Editing a minibinder against a Providencia winged helix-turn-helix protein

A tyrosine, one of an adjacent pair on a helix, stood out among the leucines and basic side chains of this site on the target, a winged helix-turn-helix domain-containing protein from Providencia. Every structure and binding effect described here was computed, not measured.

Target sequence: MTDLPTVQNLMDNIDYNEKESMILLSGNVVYNPLKRTLSREKNVVNLSENESCLLKLLLIKTNSKREVMYEIWEKRGTIVTESSYYKLVRQLRQSFKKVDSMKI

Starting binder, the first template: MIILIPSPEVSKRAKKLKKFLKIQEIIDKIVDKIKKEIKKKAKEEDDEEEEEAIEILDKIMMFLQDKVDDQFFSSL

Modelled complex:
Amino acid sequence: MTDLPTVQNLMDNIDYNEKESMILLSGNVVYNPLKRTLSREKNVVNLSENESCLLKLLLIKTNSKREVMYEIWEKRGTIVTESSYYKLVRQLRQSFKKVDSMKI
Amino acid sequence: MIILIPSPEVSKRAKKLKKFLKIQEIIDKIVDKIKKEIKKKAKEEDDEEEEEAIEILDKIMMFLQDKVDDQFFSSL
């Protein structure tokens, strides 16, 4: 149960929220995992592949920072430092600011 | 096309993520301000002291960011 069903449950949860649905975040912000967009009313911000992957991982399941870095970079053969992770967090934060336009 | 109301777990994580991003922003802003002050003083005195001070500040920033991340991930 904890081996195969646990991995499948994580994949199912990601697919359930990602495939044909948008996710309503706080306020009026909607995240579309398929298009990799954040939107609020008429404002649409495109997320990079890494930004969208980060946001999806943080919303859908419990992770460690190490697991997040693995899923985003090391799984694809890229070795990065924690500086790259914090730069990505900053980029995602800036994307939220863009879609909100009124937040600092 | 169909907007789903997120599960309670996803909604809880979205709120924690918002707080996490805000705390990380505060750390970034504080560090940027201190770097600017260090650069002002280095123009007046010594470039080697500037490099050492920046290096120490970067280590402190990484330490703080790591502690904030640990608390965020353990709270999930």

The 76-residue binder paired a short strand with target M22 and laid two helices across the site.

Mutant 1. L4->M with F73->E left the template the better predicted binder. Binder L4 had made a backbone hydrogen bond to target M22, and F73 had nestled among target L58, N63, S64, K65 and V68. The mutant could not be placed reliably. Burying a charge may have been costly, but neither edit was isolated.

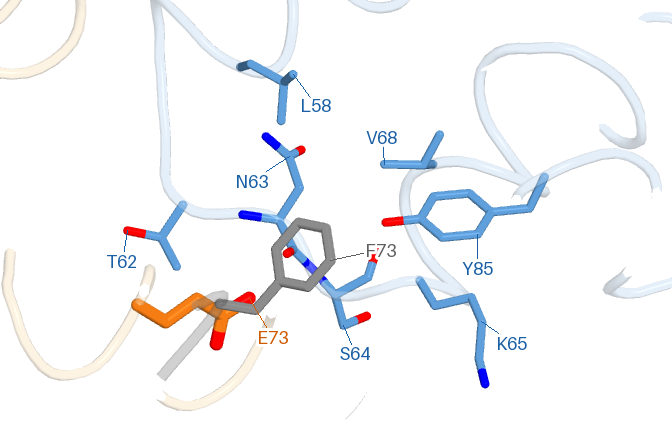
F73->E near target L58, K65 and V68, with the old side chain gray, the new one orange and target residues blue. Dashes in these pictures mark polar contacts in a single prediction; the text follows the consensus of the predictions, so the two can differ.

Mutant 2. E25->M was predicted to keep the template's affinity. A salt bridge to target K97 gave way to a glancing contact with target D100. The pose shifted and binder D28 moved its salt bridge from target R93 to K97, perhaps compensating. The template stayed.

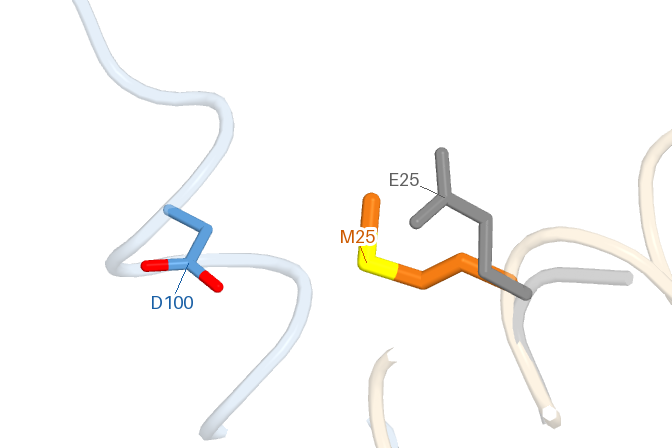
E25->M near target D100, with the old binder laid onto the new pose.

Mutant 3. K18->F with K36->D yielded a firmer modelled grip. Binder K18 had only grazed target S26, whereas F18 lay against L25, S26 and V29, a largely nonpolar patch suited to a ring. Position 36 made no lasting contact either way. The pose shifted, and the edits' shares were unresolved. Both entered the template.

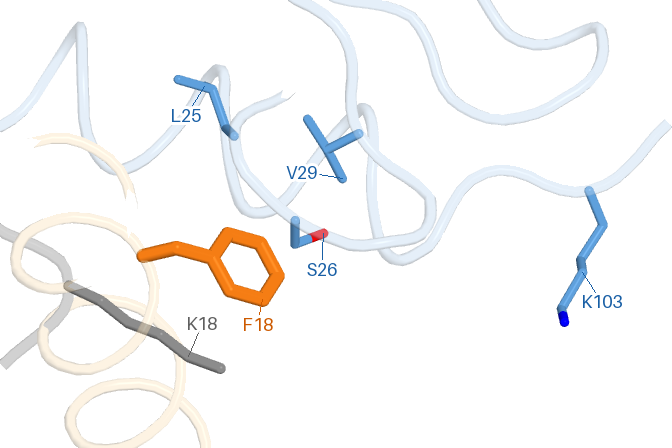
K18->F beside target L25, S26 and V29.

Mutant 4. For V10->I with F73->A, binding was expected to fall. Either residue at binder position 10 touched target L59. F73, which now rested on target L58 and V89, became a methyl group against target Y85. Binder F72 took up the vacated contacts, apparently without rescuing the pair, which was dropped.

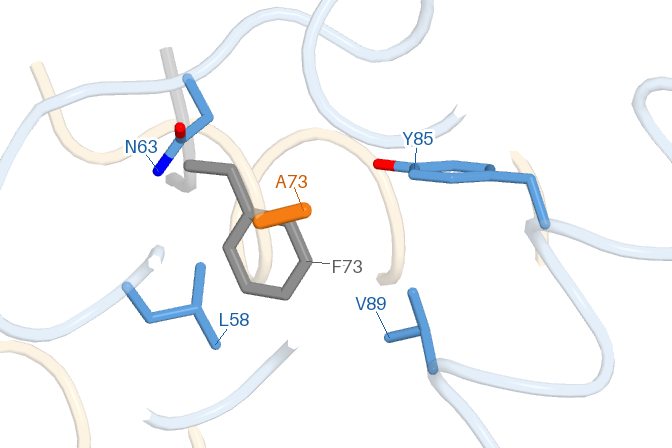
F73->A among target L58, Y85 and V89.

Mutant 5. V10->M with R13->E left the template by far the better predicted binder. Binder V10 had touched target L59, while R13 had stretched along target L59, I60 and K61, hydrogen-bonding to the K61 backbone. No dependable pose emerged. Glutamate cannot donate that bond, though the longer methionine might also have interfered.

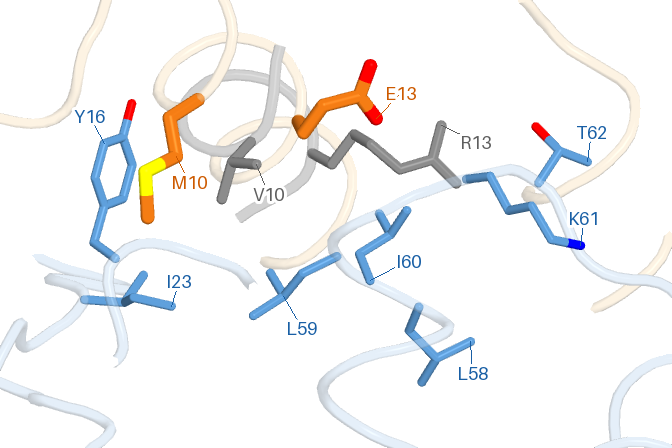
R13->E and V10->M near target L59, I60 and K61.

Mutant 6. M1->I with F73->W was predicted to lose affinity. Binder I1 settled onto target M22. W73 left target V89 but reached L58, N63, S64, K65 and V68 and hydrogen-bonded to Y85. Elsewhere, binder D28 lost its salt bridge to target K97. The broader packing did not explain the decline, and the template stayed.

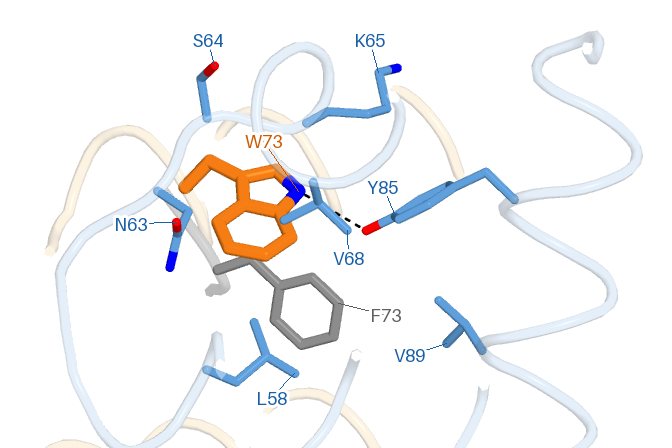
F73->W among target L58, K65, Y85 and V89.

Mutant 7. D70->N yielded a weaker modelled grip and was dropped. Binder D70 had formed a salt bridge with target K65 and a hydrogen bond with target Y85; the mutant's placement was uncertain. Asparagine is similar in size but neutral, suggesting that the charge mattered.

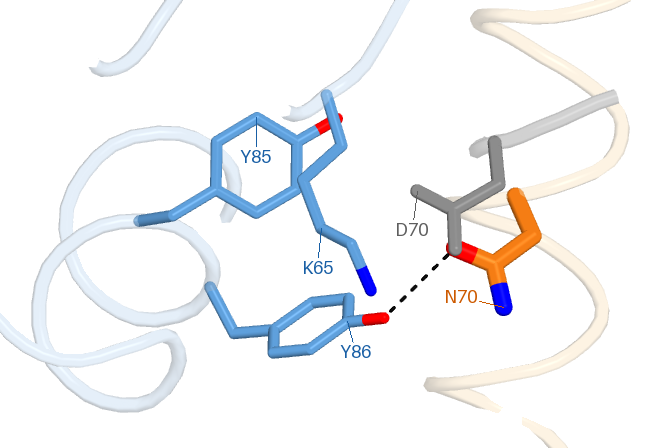
D70->N near target K65, Y85 and Y86.

Mutant 8. For L21->F, binding was expected to rise. The ring kept leucine's contacts with target R93 and F96 and added L92, probably filling this hydrophobic patch more completely. Binder Q65 also gained a hydrogen bond to target R93. F21 joined the template.

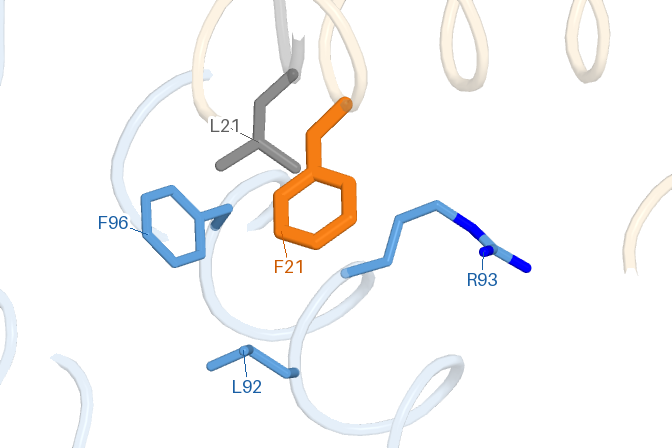
L21->F beside target L92, R93 and F96.

Mutant 9. Between L4->I with L76->M and the template, neither was the better predicted binder. Binder I4 lost target S21 but kept the backbone bonds to M22 and L24. M76 stayed on target L58 without the bond to T62. New backbone bonds to target N63 may have offset the losses, including binder D70's salt bridge. Neither edit was kept.

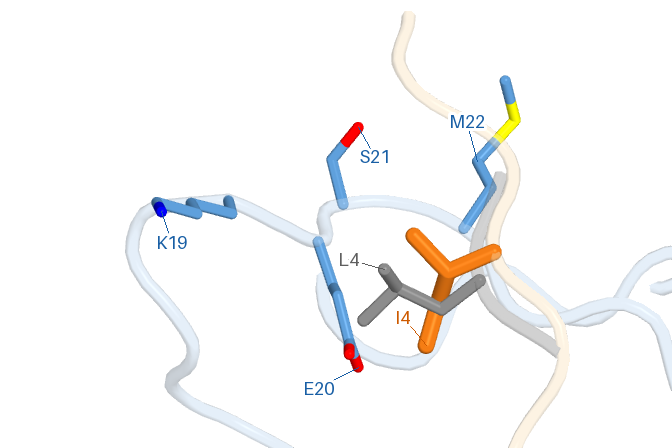
L4->I near target S21 and M22.

Mutant 10. M1->I with I3->W was predicted to retain the template's affinity. Binder M1 had rested on target M22, and I3 had brushed target M22, L24 and V30. Neither replacement held a contact, so these side chains probably contributed little. The template stayed.

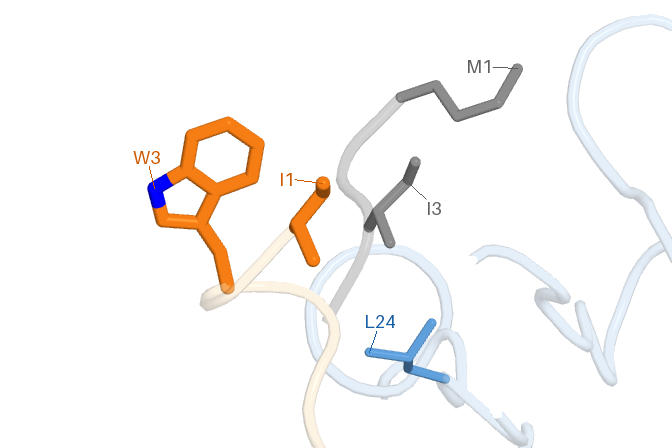
I3->W and M1->I near target L24, with the old binder laid onto the new pose.

Mutant 11. V10->I with M62->L yielded an equally firm modelled grip. Binder I10 met target L59 as valine had, and L62 leaned on target R90, which methionine had only skimmed. Both edits preserved nonpolar character and seemed tolerated, but neither was adopted.

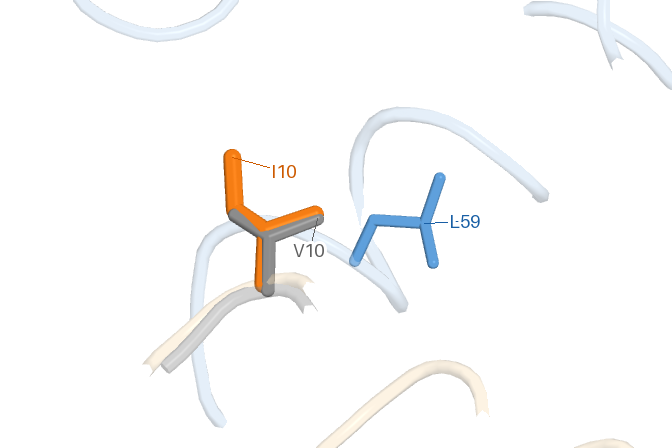
V10->I beside target L59.

Mutant 12. For F73->V with S74->L, binding was expected to fall. Binder V73 kept target L58 but lost V89, while L74 exchanged serine's faint contacts with target T62 and N63 for S64. Valine may have been too short to replace the ring, although its effect was not isolated. The template stayed.

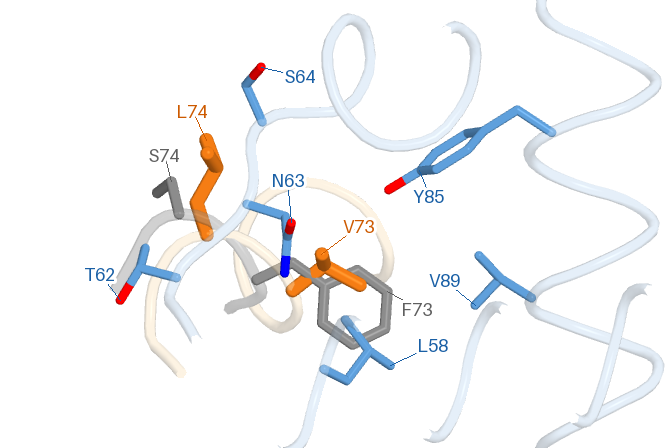
F73->V and S74->L near target L58, S64 and V89.

Mutant 13. Against R13->E with L17->D, the template remained the far better predicted binder. Binder R13 had bonded to the target K61 backbone, and L17 had covered target L58. No convincing pose was found. Together the edits removed a hydrogen-bond donor and brought acids to a leucine-rich surface, a plausible cause.

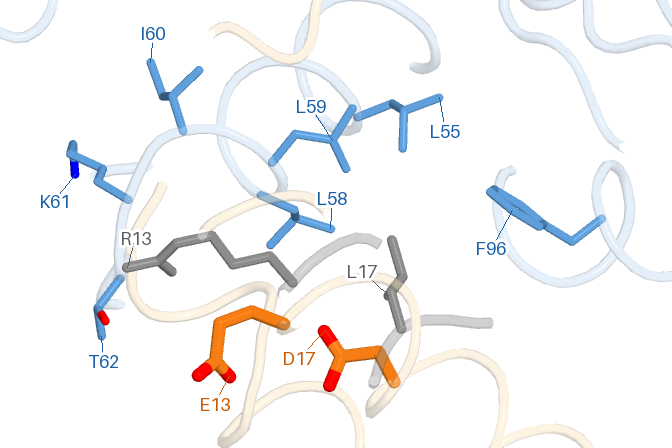
R13->E and L17->D near target L58, L59 and K61, with the mutant laid onto the template's pose.

Mutant 14. Q24->T with D66->E was predicted to gain affinity. Binder T24 lay against target R93, as glutamine had. E66 stayed on target Y86 but lacked aspartate's salt bridge to R90, and binder Q65 lost its bond to target R93. These contacts did not explain the gain. Both edits entered the template.

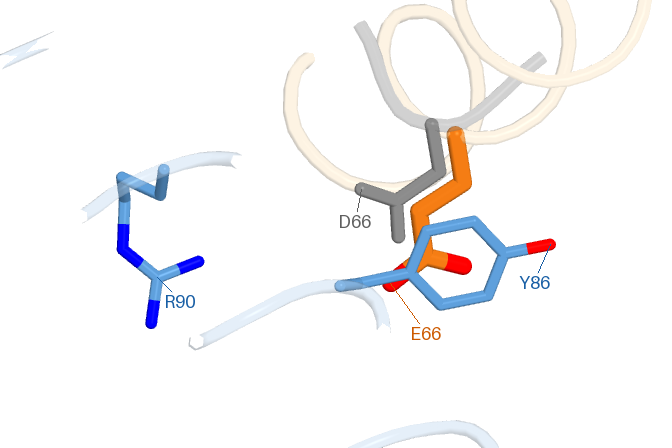
D66->E near target Y86 and R90.

Mutant 15. L4->W with F21->I yielded a much weaker modelled grip. Binder W4 preserved the strand pairing but lost target S21. I21 touched target F96 but no longer L92 or R93. Either an underfilled patch or added bulk on the strand could have contributed, and both edits were dropped.

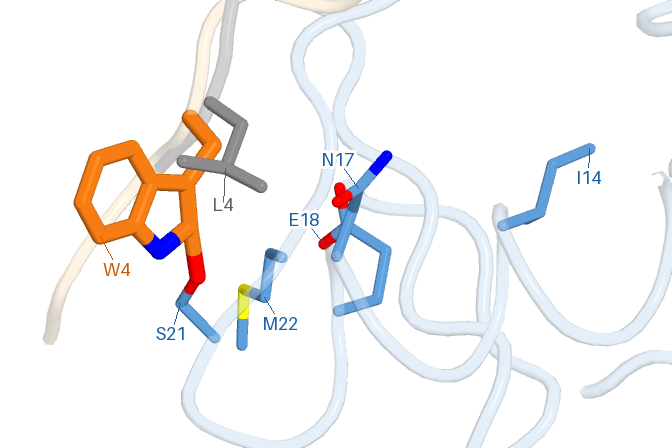
L4->W near target N17, S21 and M22.

Mutant 16. For I3->P with E25->D, binding was expected to hold. Binder P3 sat on target V30, which isoleucine had only brushed, while binder I2 lost its backbone bond to target M22. D25 formed a salt bridge with target K97 and escaped the like charge of D100. Gains and losses may have cancelled, and the template stayed.

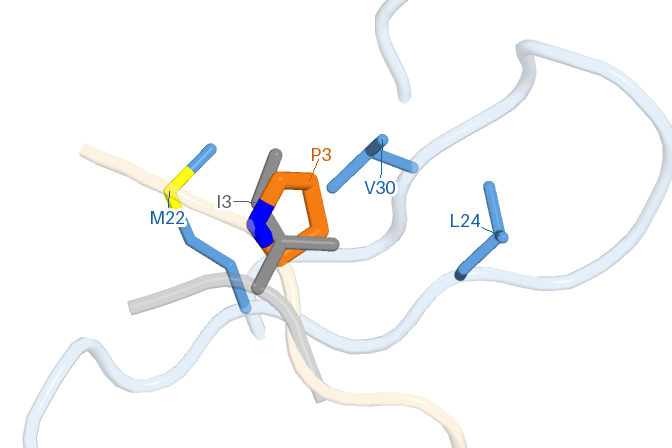
I3->P near target M22, L24 and V30.

Mutant 17. Q65->L with F73->M left the template much the better predicted binder. Binder position 65 lost a marginal contact with target R93, while M73 touched target L58 and V89 just as the ring had. The contacts hardly explained so large a drop, though a flexible chain may have substituted poorly for a rigid ring. Neither edit was kept.

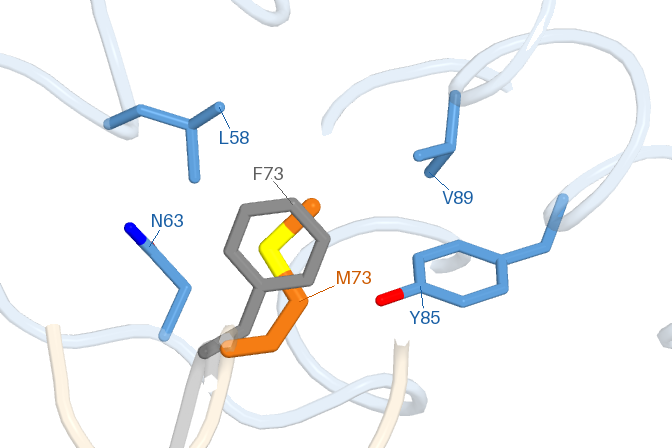
F73->M among target L58, Y85 and V89.

Mutant 18. I38->V was predicted to keep the template's affinity. Neither side chain at this position in the binder's first helix engaged the target, probably explaining the indifference. It was not adopted.

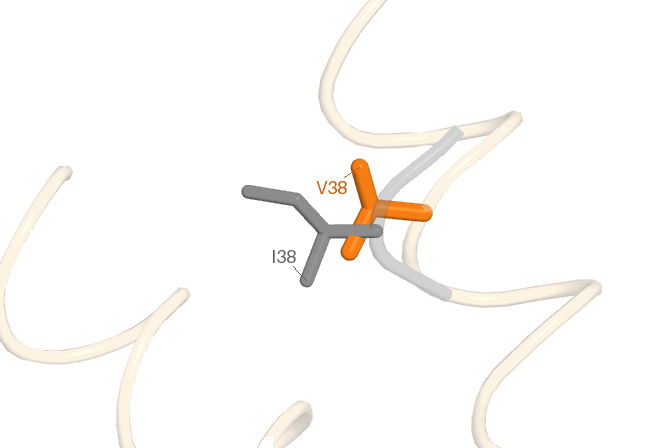
I38->V, with no target residue close enough to draw.

The best design was mutant 14, carrying K18->F, L21->F, Q24->T, K36->D and D66->E. It was predicted to bind far better than the start, with a confidently modelled interface.

Final binder: MIILIPSPEVSKRAKKLFKFFKITEIIDKIVDKIKDEIKKKAKEEDDEEEEEAIEILDKIMMFLQEKVDDQFFSSL

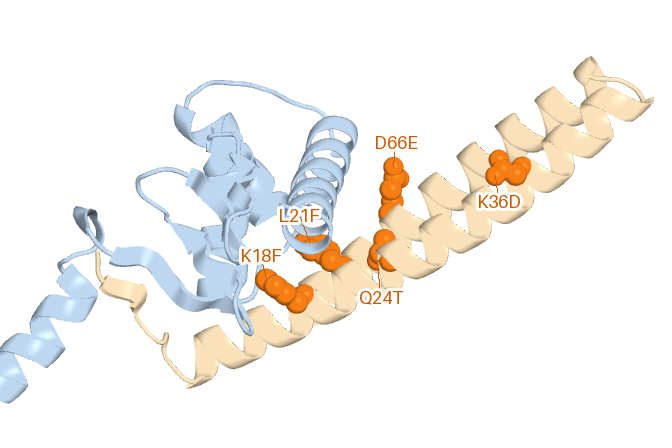
The final complex, with the target pale blue, the binder pale orange and side chains that differ from the start as orange spheres.

The predictions favored phenylalanine at binder position 21, against target L92, R93 and F96, the only gain traced to a single edit. They also favored designs with binder F18 on target L25, S26, V29 and F96, and binder F73 on target L58 and V89. Every mutant replacing F73, whether with a charged, smaller, larger or more flexible residue, fared worse, though each carried a second edit.

Around these rings, the favored design kept an acid at binder position 70 for target K65, arginine at 13 for the target K61 backbone, leucine at 17 for target L58, and a strand paired with target M22 and L24. Binder T24 and E66 were favored as a pair, for unclear reasons, while positions 1, 3, 25 and 38 tolerated change. The predictions argued against neutralizing binder D70 and, on the evidence of paired edits, against acids at 13 and 17 or a bulky residue at 4 combined with a smaller one at 21.